Helical minibinder variants against a bacterial protein tyrosine phosphatase

A tryptophan, paired with the tyrosine next to it in a helix, marks one side of the binding site on this bacterial protein tyrosine phosphatase. Across from it runs a loop carrying two glutamates and a second tryptophan.

Target sequence: MIRVLFICHGNICRSPMAEFIFKDMVSKQGLSDRFYIASAATSTEEIWNGIGNPVYPPAREELAKHGIDCKGKRAVQLTKADYDKYDYILGMDHWNLKNMLRILKSDPEDKVKLLLDYSDDPRDIADPWYTGGFDVTYSDVVEGCEAFLEYLKDKKKL

Starting binder, 64 residues: GLSNLELLLQIHRERDRAGVRAIRREPGGGPAAVERGLARARARLDWSVERLREADADEERRRQ

Here is the predicted structure of the unmutated complex.
Amino acid sequence: MIRVLFICHGNICRSPMAEFIFKDMVSKQGLSDRFYIASAATSTEEIWNGIGNPVYPPAREELAKHGIDCKGKRAVQLTKADYDKYDYILGMDHWNLKNMLRILKSDPEDKVKLLLDYSDDPRDIADPWYTGGFDVTYSDVVEGCEAFLEYLKDKKKL
Amino acid sequence: GLSNLELLLQIHRERDRAGVRAIRREPGGGPAAVERGLARARARLDWSVERLREADADEERRRQ
């Protein structure tokens, strides 16, 4: 069982998109039983009274264009305890990495990386909060998830 | 301390500073791009405020 946690700032756009895109990708390859896949936030700003907000409607709509349902997803906060629950903890941009390390305190097993660091073109996945480019976010996440899955196959993790 | 709304607004102000810097690093990241980005950020903030109000209303109903 490979345990993967996707991280972004609020857990209502980029990291839920990554979670459900990767779930769909592994399902289409018959690999769902090999994975535990989740996502979380570095900020509590979308979590109130113990209940996280749903996926932001433009992000949900972009997933729906690709036949991907995220029903039931709510924002949750990354905690230090999560470090031992996951094999890979993948941020969307360098601001995410900085905040992940602040929460986790250290990364002795080298679990914390950018999603697109697995690709041939390492870079940040831009925050659609400011760009408006949910389609670009979708494409970037797919690129990263495909590269990550290929990395896992090449390293005989699967 | 700060109410949940005040805390949300404080967090949002801090994010806007980072978002403006990110927009300015990109080609075409002039004042018009900054203005459009902040307008999108405001729309998402409004959505988050509405979610906060719904959470408060649900909490109030549970107390009854």

Every structure here is a prediction, and every verdict on binding is computed from the modelled interface rather than measured. The target's aromatic pair is Trp129 and Tyr130, and its loop includes Glu45, Glu46, Trp48, Asn49 and Tyr56. The binder meets them with two helices. Each mutant is made from the best design so far, the incumbent, and compared with it. Changes carry forward only when a mutant becomes the incumbent.

The first mutant carries R44F in helix 2, where the binder's arginine lies against target Tyr56 and Trp129. Predicted affinity is lower than for the starting design. The mutant has no reliable placement on the target, so there are no new contacts to explain the result.

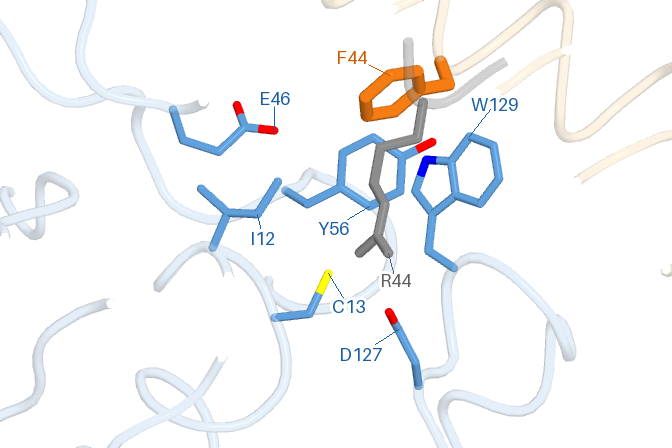
R44F near target Tyr56 and Trp129, with the old side chain gray, the new one orange and target residues blue. Dashes in these pictures mark polar contacts in a single prediction; the text follows the consensus of the predictions, so the two can differ.

L8I, A41Y and R51F come together. Binder Leu8 touches target Glu45 and Trp48, Ala41 sits against the aromatic pair, and Arg51 meets target Asn53. Computed binding goes down, and the binder's position becomes uncertain. Two added rings may be hard to accommodate, but no single change can be blamed.

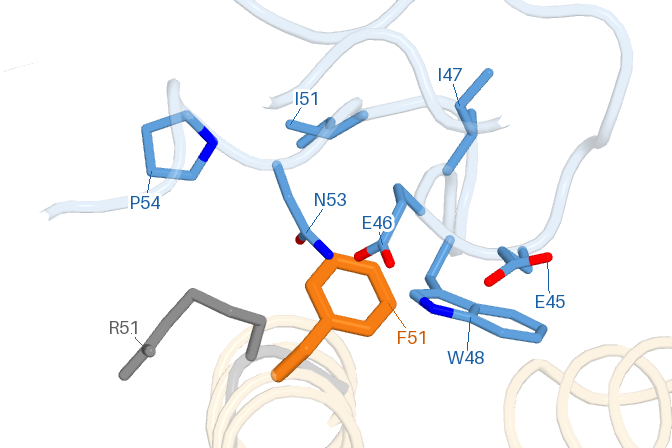
R51F overlaid on the earlier design's pose, near target Ile51, Asn53 and Pro54.

G37F replaces a helix 2 glycine that only grazes target Trp129 and Tyr130. Predicted affinity is much higher, and this mutant becomes the incumbent. Phe37 rests on target Tyr130, probably covering aromatic surface that glycine leaves bare, and removing a glycine may also steady the helix. Elsewhere, binder Asn4 gains a hydrogen bond to target Asn49, binder Leu7 reaches target Trp48, and binder Arg15 trades a salt bridge with target Asp127 for one with Glu46.

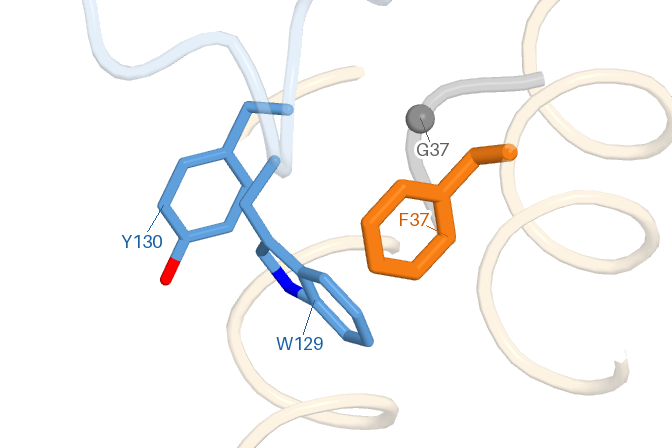
G37F beside target Trp129 and Tyr130.

In helix 1, I11K puts a lysine where isoleucine leans on target Glu45. Computed binding goes down. Despite its opposite charge, the lysine finds no lasting contact, and binder Leu7 leaves target Trp48. Packing appears to matter more here than a possible salt bridge.

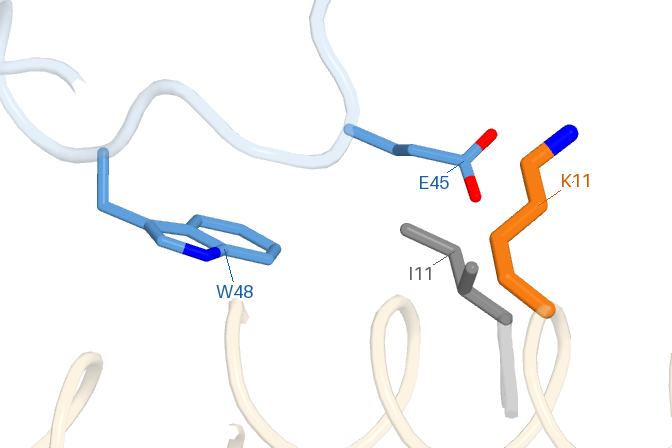
I11K beside target Glu45 and Trp48.

I11Y exchanges the same isoleucine, against target Glu45, for tyrosine. Predicted affinity is about the same, so the incumbent stays. Tyr11 touches target Trp48 as well as Glu45, while binder Glu59 loses target Asn49. The position seems to tolerate a ring that preserves the packing, without profiting from it.

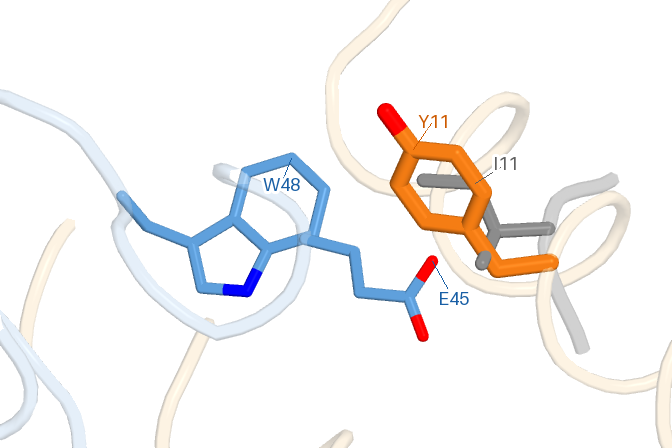
I11Y beside target Glu45 and Trp48.

The next mutant combines I11Y with G19H and A55Q. Binder Ile11 contacts target Glu45, Gly19 brushes target Tyr130, and Ala55 lies on target Trp48 with a backbone hydrogen bond to Asn49. Computed binding drops sharply, and no dependable complex emerges. Since I11Y alone is neutral, suspicion falls on the added bulk at 19 or 55, or on the combination.

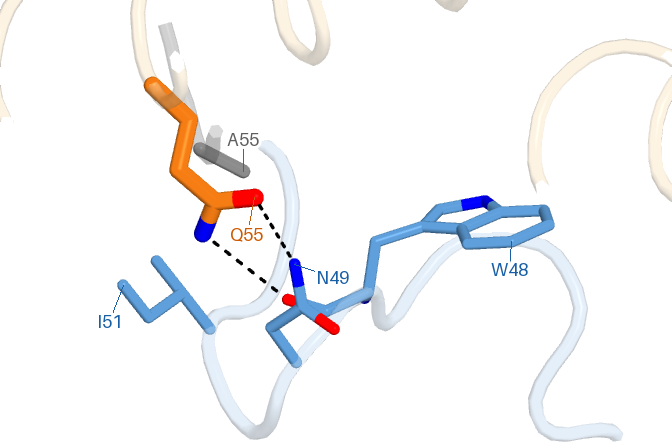
A55Q near target Trp48, Asn49 and Ile51.

N4V alters a helix 1 asparagine that touches target Trp48 and hydrogen bonds to Asn49. Predicted affinity is much lower. Valine keeps the tryptophan contact but has no polar group for the bond. Binder Ala55 also loses its backbone bond to target Asn49, and Leu7 comes off target Trp48, suggesting that the asparagine helps hold both helices against this loop.

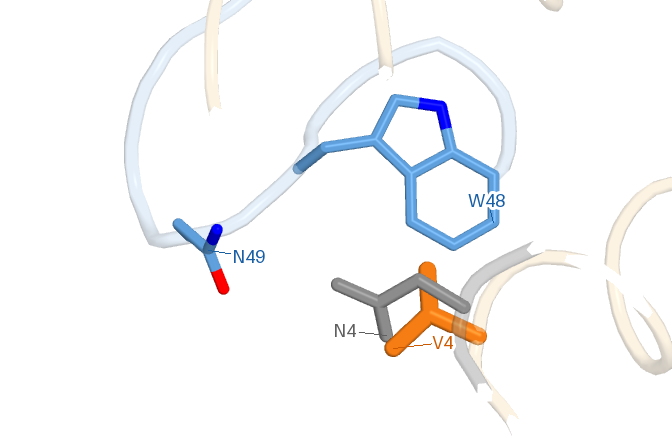
N4V beside target Trp48 and Asn49.

L8S, R44L and E59A replace binder residues that rest, respectively, on target Trp48, on Tyr56 and Trp129, and on Asn49. Computed binding goes down. Ser8 hydrogen bonds to the backbone of target Glu45, Leu44 keeps both aromatic partners and adds a backbone bond to Tyr56, and Ala59 has no steady contact. Binder Arg15 loses its salt bridges to the loop glutamates. That loss, or thinner cover on target Trp48, may outweigh the new bonds.

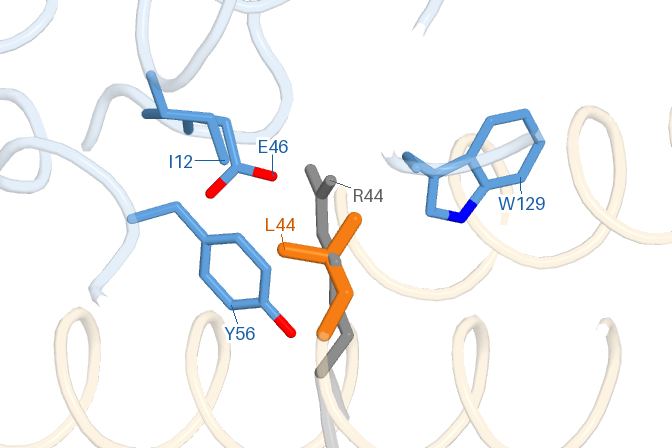
R44L among target Ile12, Glu46, Tyr56 and Trp129.

N4L, A41L and R44I are made together. Binder Asn4 engages target Trp48 and Asn49, Ala41 has no steady partner in the incumbent, and Arg44 contacts target Tyr56 and Trp129. Predicted affinity is far lower, with no trustworthy binding geometry. Losing the Asn4 hydrogen bond is a plausible contributor, given N4V, though the other changes may add to it.

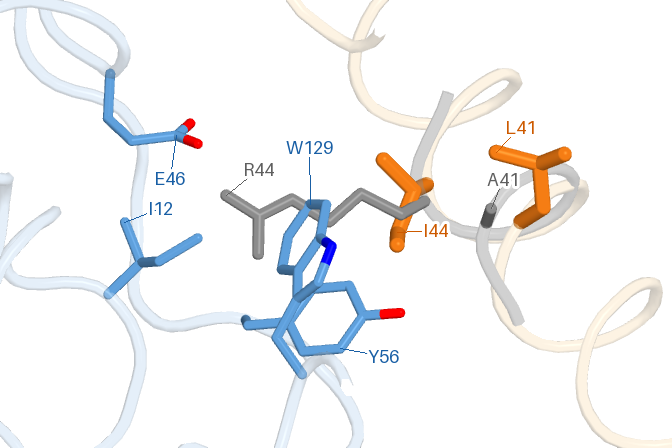
R44I and A41L near target Ile12, Tyr56 and Trp129.

R44F is now made in the design carrying Phe37, where the arginine still lies against target Tyr56 and Trp129. Computed binding goes up, giving a new incumbent. Phe44 keeps both partners, reaches target Ile12 and makes a backbone hydrogen bond to Tyr56. Binder Ala22, Ile23 and Glu26 gain contacts with target Tyr130. A ring plausibly suits this hydrophobic patch, but the same change hurts the starting design, so its benefit seems to depend on Phe37 seating the helix.

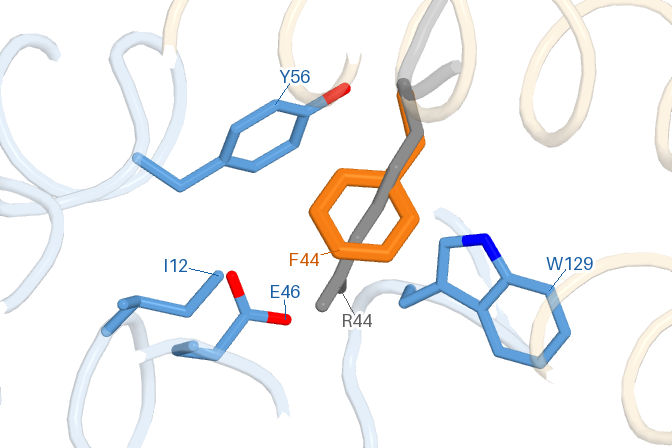
R44F among target Ile12, Glu46, Tyr56 and Trp129.

W47Q changes a helix 2 tryptophan that touches target Ile12, Asn53, Pro54, Tyr56 and Pro57. Predicted affinity is much lower, and the binder cannot be placed with confidence. Glutamine is probably too small and polar to replace a broad ring on this largely nonpolar surface.

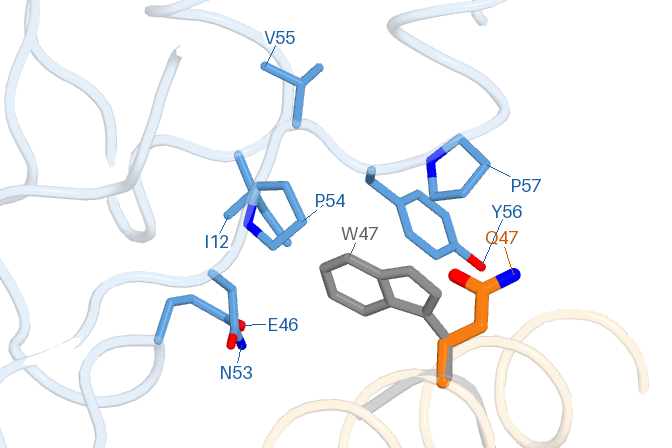
W47Q overlaid on the earlier design's pose, near target Ile12, Pro54, Tyr56 and Pro57.

Another mutant joins A41L, W47Y and L52R. Binder Ala41 skims target Trp129, Trp47 occupies the patch around target Pro54 and Tyr56, and Leu52 rests on target Trp48. Computed binding falls steeply, leaving no clear docking arrangement. A smaller ring at 47 or a charge at 52 could each disturb hydrophobic packing, but their effects are not separated.

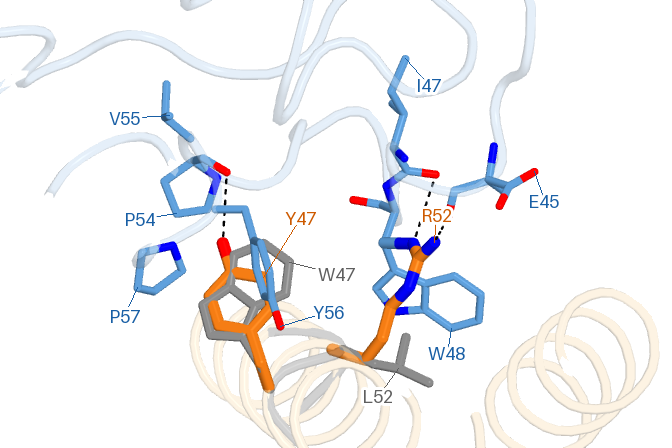
W47Y and L52R near target Trp48, Pro54, Tyr56 and Pro57.

G19M, A41D and R62Q affect binder residues in only glancing contact with the target: at Tyr130, at Trp129, and at Asn49 and Ile51, respectively. Predicted affinity is far lower. Met19 now presses on target Tyr130 and Asp41 on Trp129, while Gln62 holds no contact. Binder Ala22 and Ile23 lose target Tyr130. Methionine may displace these neighbours, and a carboxylate against tryptophan may be costly to desolvate.

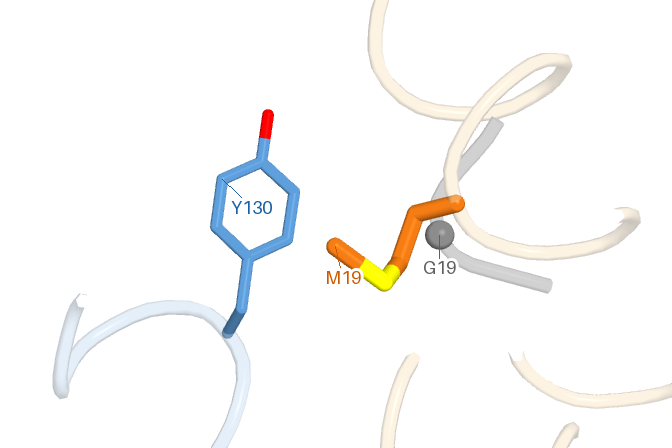
G19M beside target Tyr130.

A41I, A43Q and A55Y enlarge three helix 2 alanines. The first two lightly touch target Trp129 and Tyr56, respectively, and the third meets Trp48 and Asn49. Computed binding goes down a long way, and the modelled complex is unreliable. Crowding is a possible cause, as in the mutant containing A55Q, though neither isolates position 55.

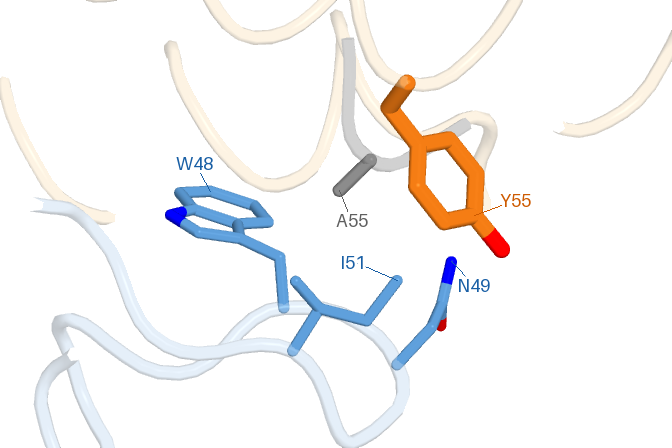
A55Y near target Trp48, Asn49 and Ile51.

G19A, F44M and R51Q follow. Binder Gly19 just reaches target Tyr130, Phe44 sits among target Ile12, Tyr56 and Trp129, and Arg51 lies along target Asn53 and Pro54. The mutant's predicted affinity is lower. Ala19 settles on target Tyr130 and Gln51 keeps the arginine's partners, but Met44 loses target Ile12 and the backbone bond to Tyr56. The contacts point tentatively to the missing ring.

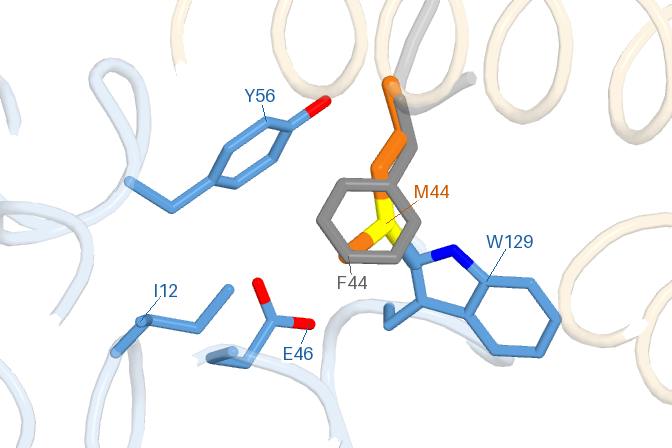
F44M among target Ile12, Tyr56 and Trp129.

R40M replaces a helix 2 arginine that hydrogen bonds to the backbone of target Trp129 and Tyr130 and touches Gly132. Computed binding goes down. Methionine lies against target Trp129 and Gly132 but cannot donate those bonds, and binder Ala22, Ile23 and Glu26 all lose target Tyr130. The arginine probably helps align the aromatic pair with the binder.

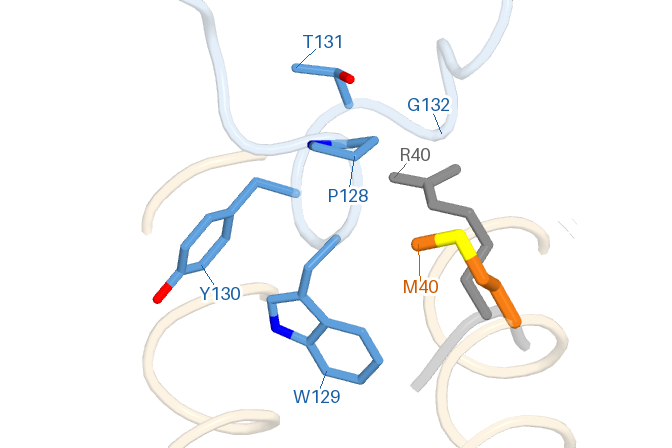
R40M near target Trp129, Tyr130 and Gly132.

R15E, R40E and F44I all alter binder residues that contact target Trp129. Arg40 also engages target Tyr130 and Gly132, and Phe44 target Ile12 and Tyr56. Predicted affinity is much lower, with no settled position for the binder. Two charge reversals near an acidic surface, the loss of arginine's hydrogen bond donors and the loss of a ring could all contribute.

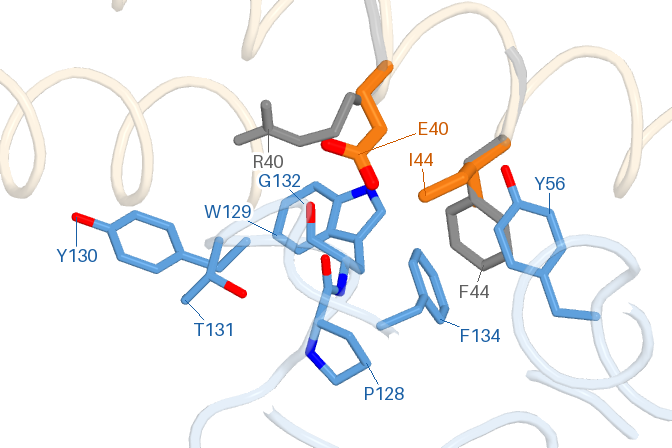
F44I and R40E overlaid on the earlier design's pose, near target Tyr56, Trp129 and Tyr130.

N4W, W47Y and E59L are combined next. Binder Asn4 and Glu59 both meet target Asn49, the former also touching Trp48, while binder Trp47 covers the patch around target Pro54. Computed binding goes sharply down, and no convincing complex forms. This agrees with the single changes at 4 and 47, but says little about Glu59.

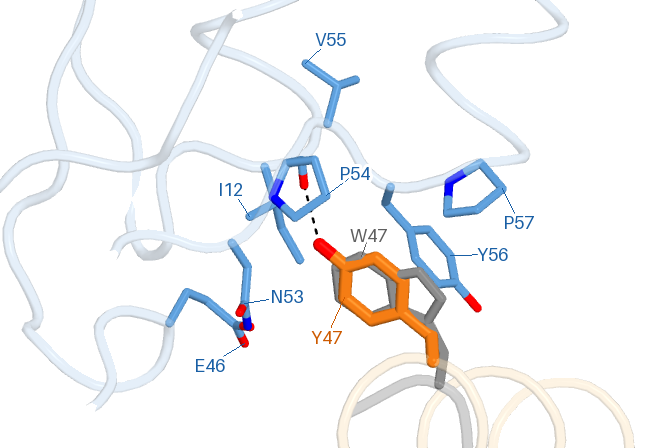
W47Y among target Ile12, Asn53, Pro54, Tyr56 and Pro57.

G19A, L52V and D58I change the glycine that brushes target Tyr130, the leucine on target Trp48 and the aspartate on target Ile51. Predicted affinity is higher, and the mutant becomes the incumbent. Ala19 contacts both rings of the aromatic pair, while Val52 and Ile58 keep their predecessors' partners. Binder Glu26 now lies against target Tyr130 as Phe37 leaves it, and Arg40 loses its bond to target Trp129. Alanine may fill a small gap, and isoleucine should suit a nonpolar neighbour better than aspartate, but the credit cannot be divided.

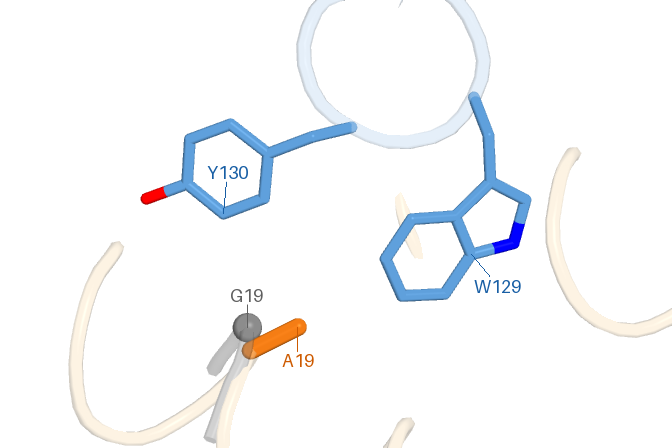
G19A beside target Trp129 and Tyr130.

This last incumbent is the best design overall. It carries G19A, G37F, R44F, L52V and D58I, and its predicted affinity is much higher than that of the start, with a confidently modelled interface.

Final binder sequence: GLSNLELLLQIHRERDRAAVRAIRREPGGGPAAVERFLARARAFLDWSVERVREADAIEERRRQ

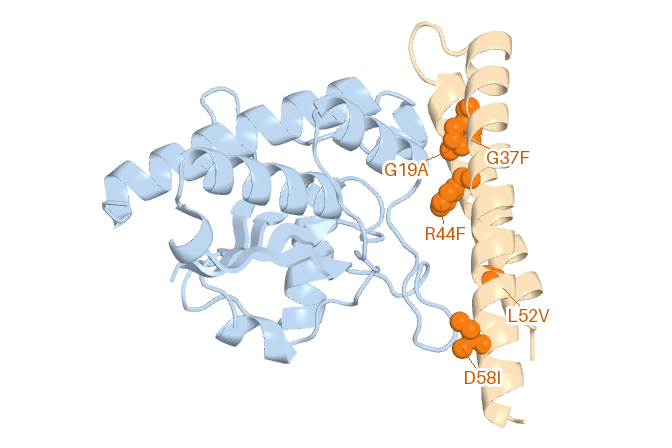
The final complex, with the target pale blue, the binder pale orange and side chains that differ from the start as orange spheres.

The predictions favor a row of aromatic side chains along binder helix 2: Phe37 at the target's aromatic pair, Phe44 among target Ile12, Tyr56 and Trp129 once Phe37 is present, and Trp47 on the patch around target Pro54 and Pro57. They also favor a hydrogen bonding residue at each end of the site, with binder Asn4 facing target Asn49 and binder Arg40 facing the backbone of target Tyr130. Binder position 11 accepts isoleucine or tyrosine. On the weaker evidence of combined changes, alanine suits binder positions 19, 41 and 55, and aliphatic residues suit 8, 52 and 58, facing target Trp48 and Ile51.

The predictions disfavor nonpolar replacements for binder Asn4 or Arg40, a smaller side chain at 47 and lysine at 11. Every mutant with something larger than alanine at 19, 41 or 55 also has lower predicted affinity, although each carries other changes too.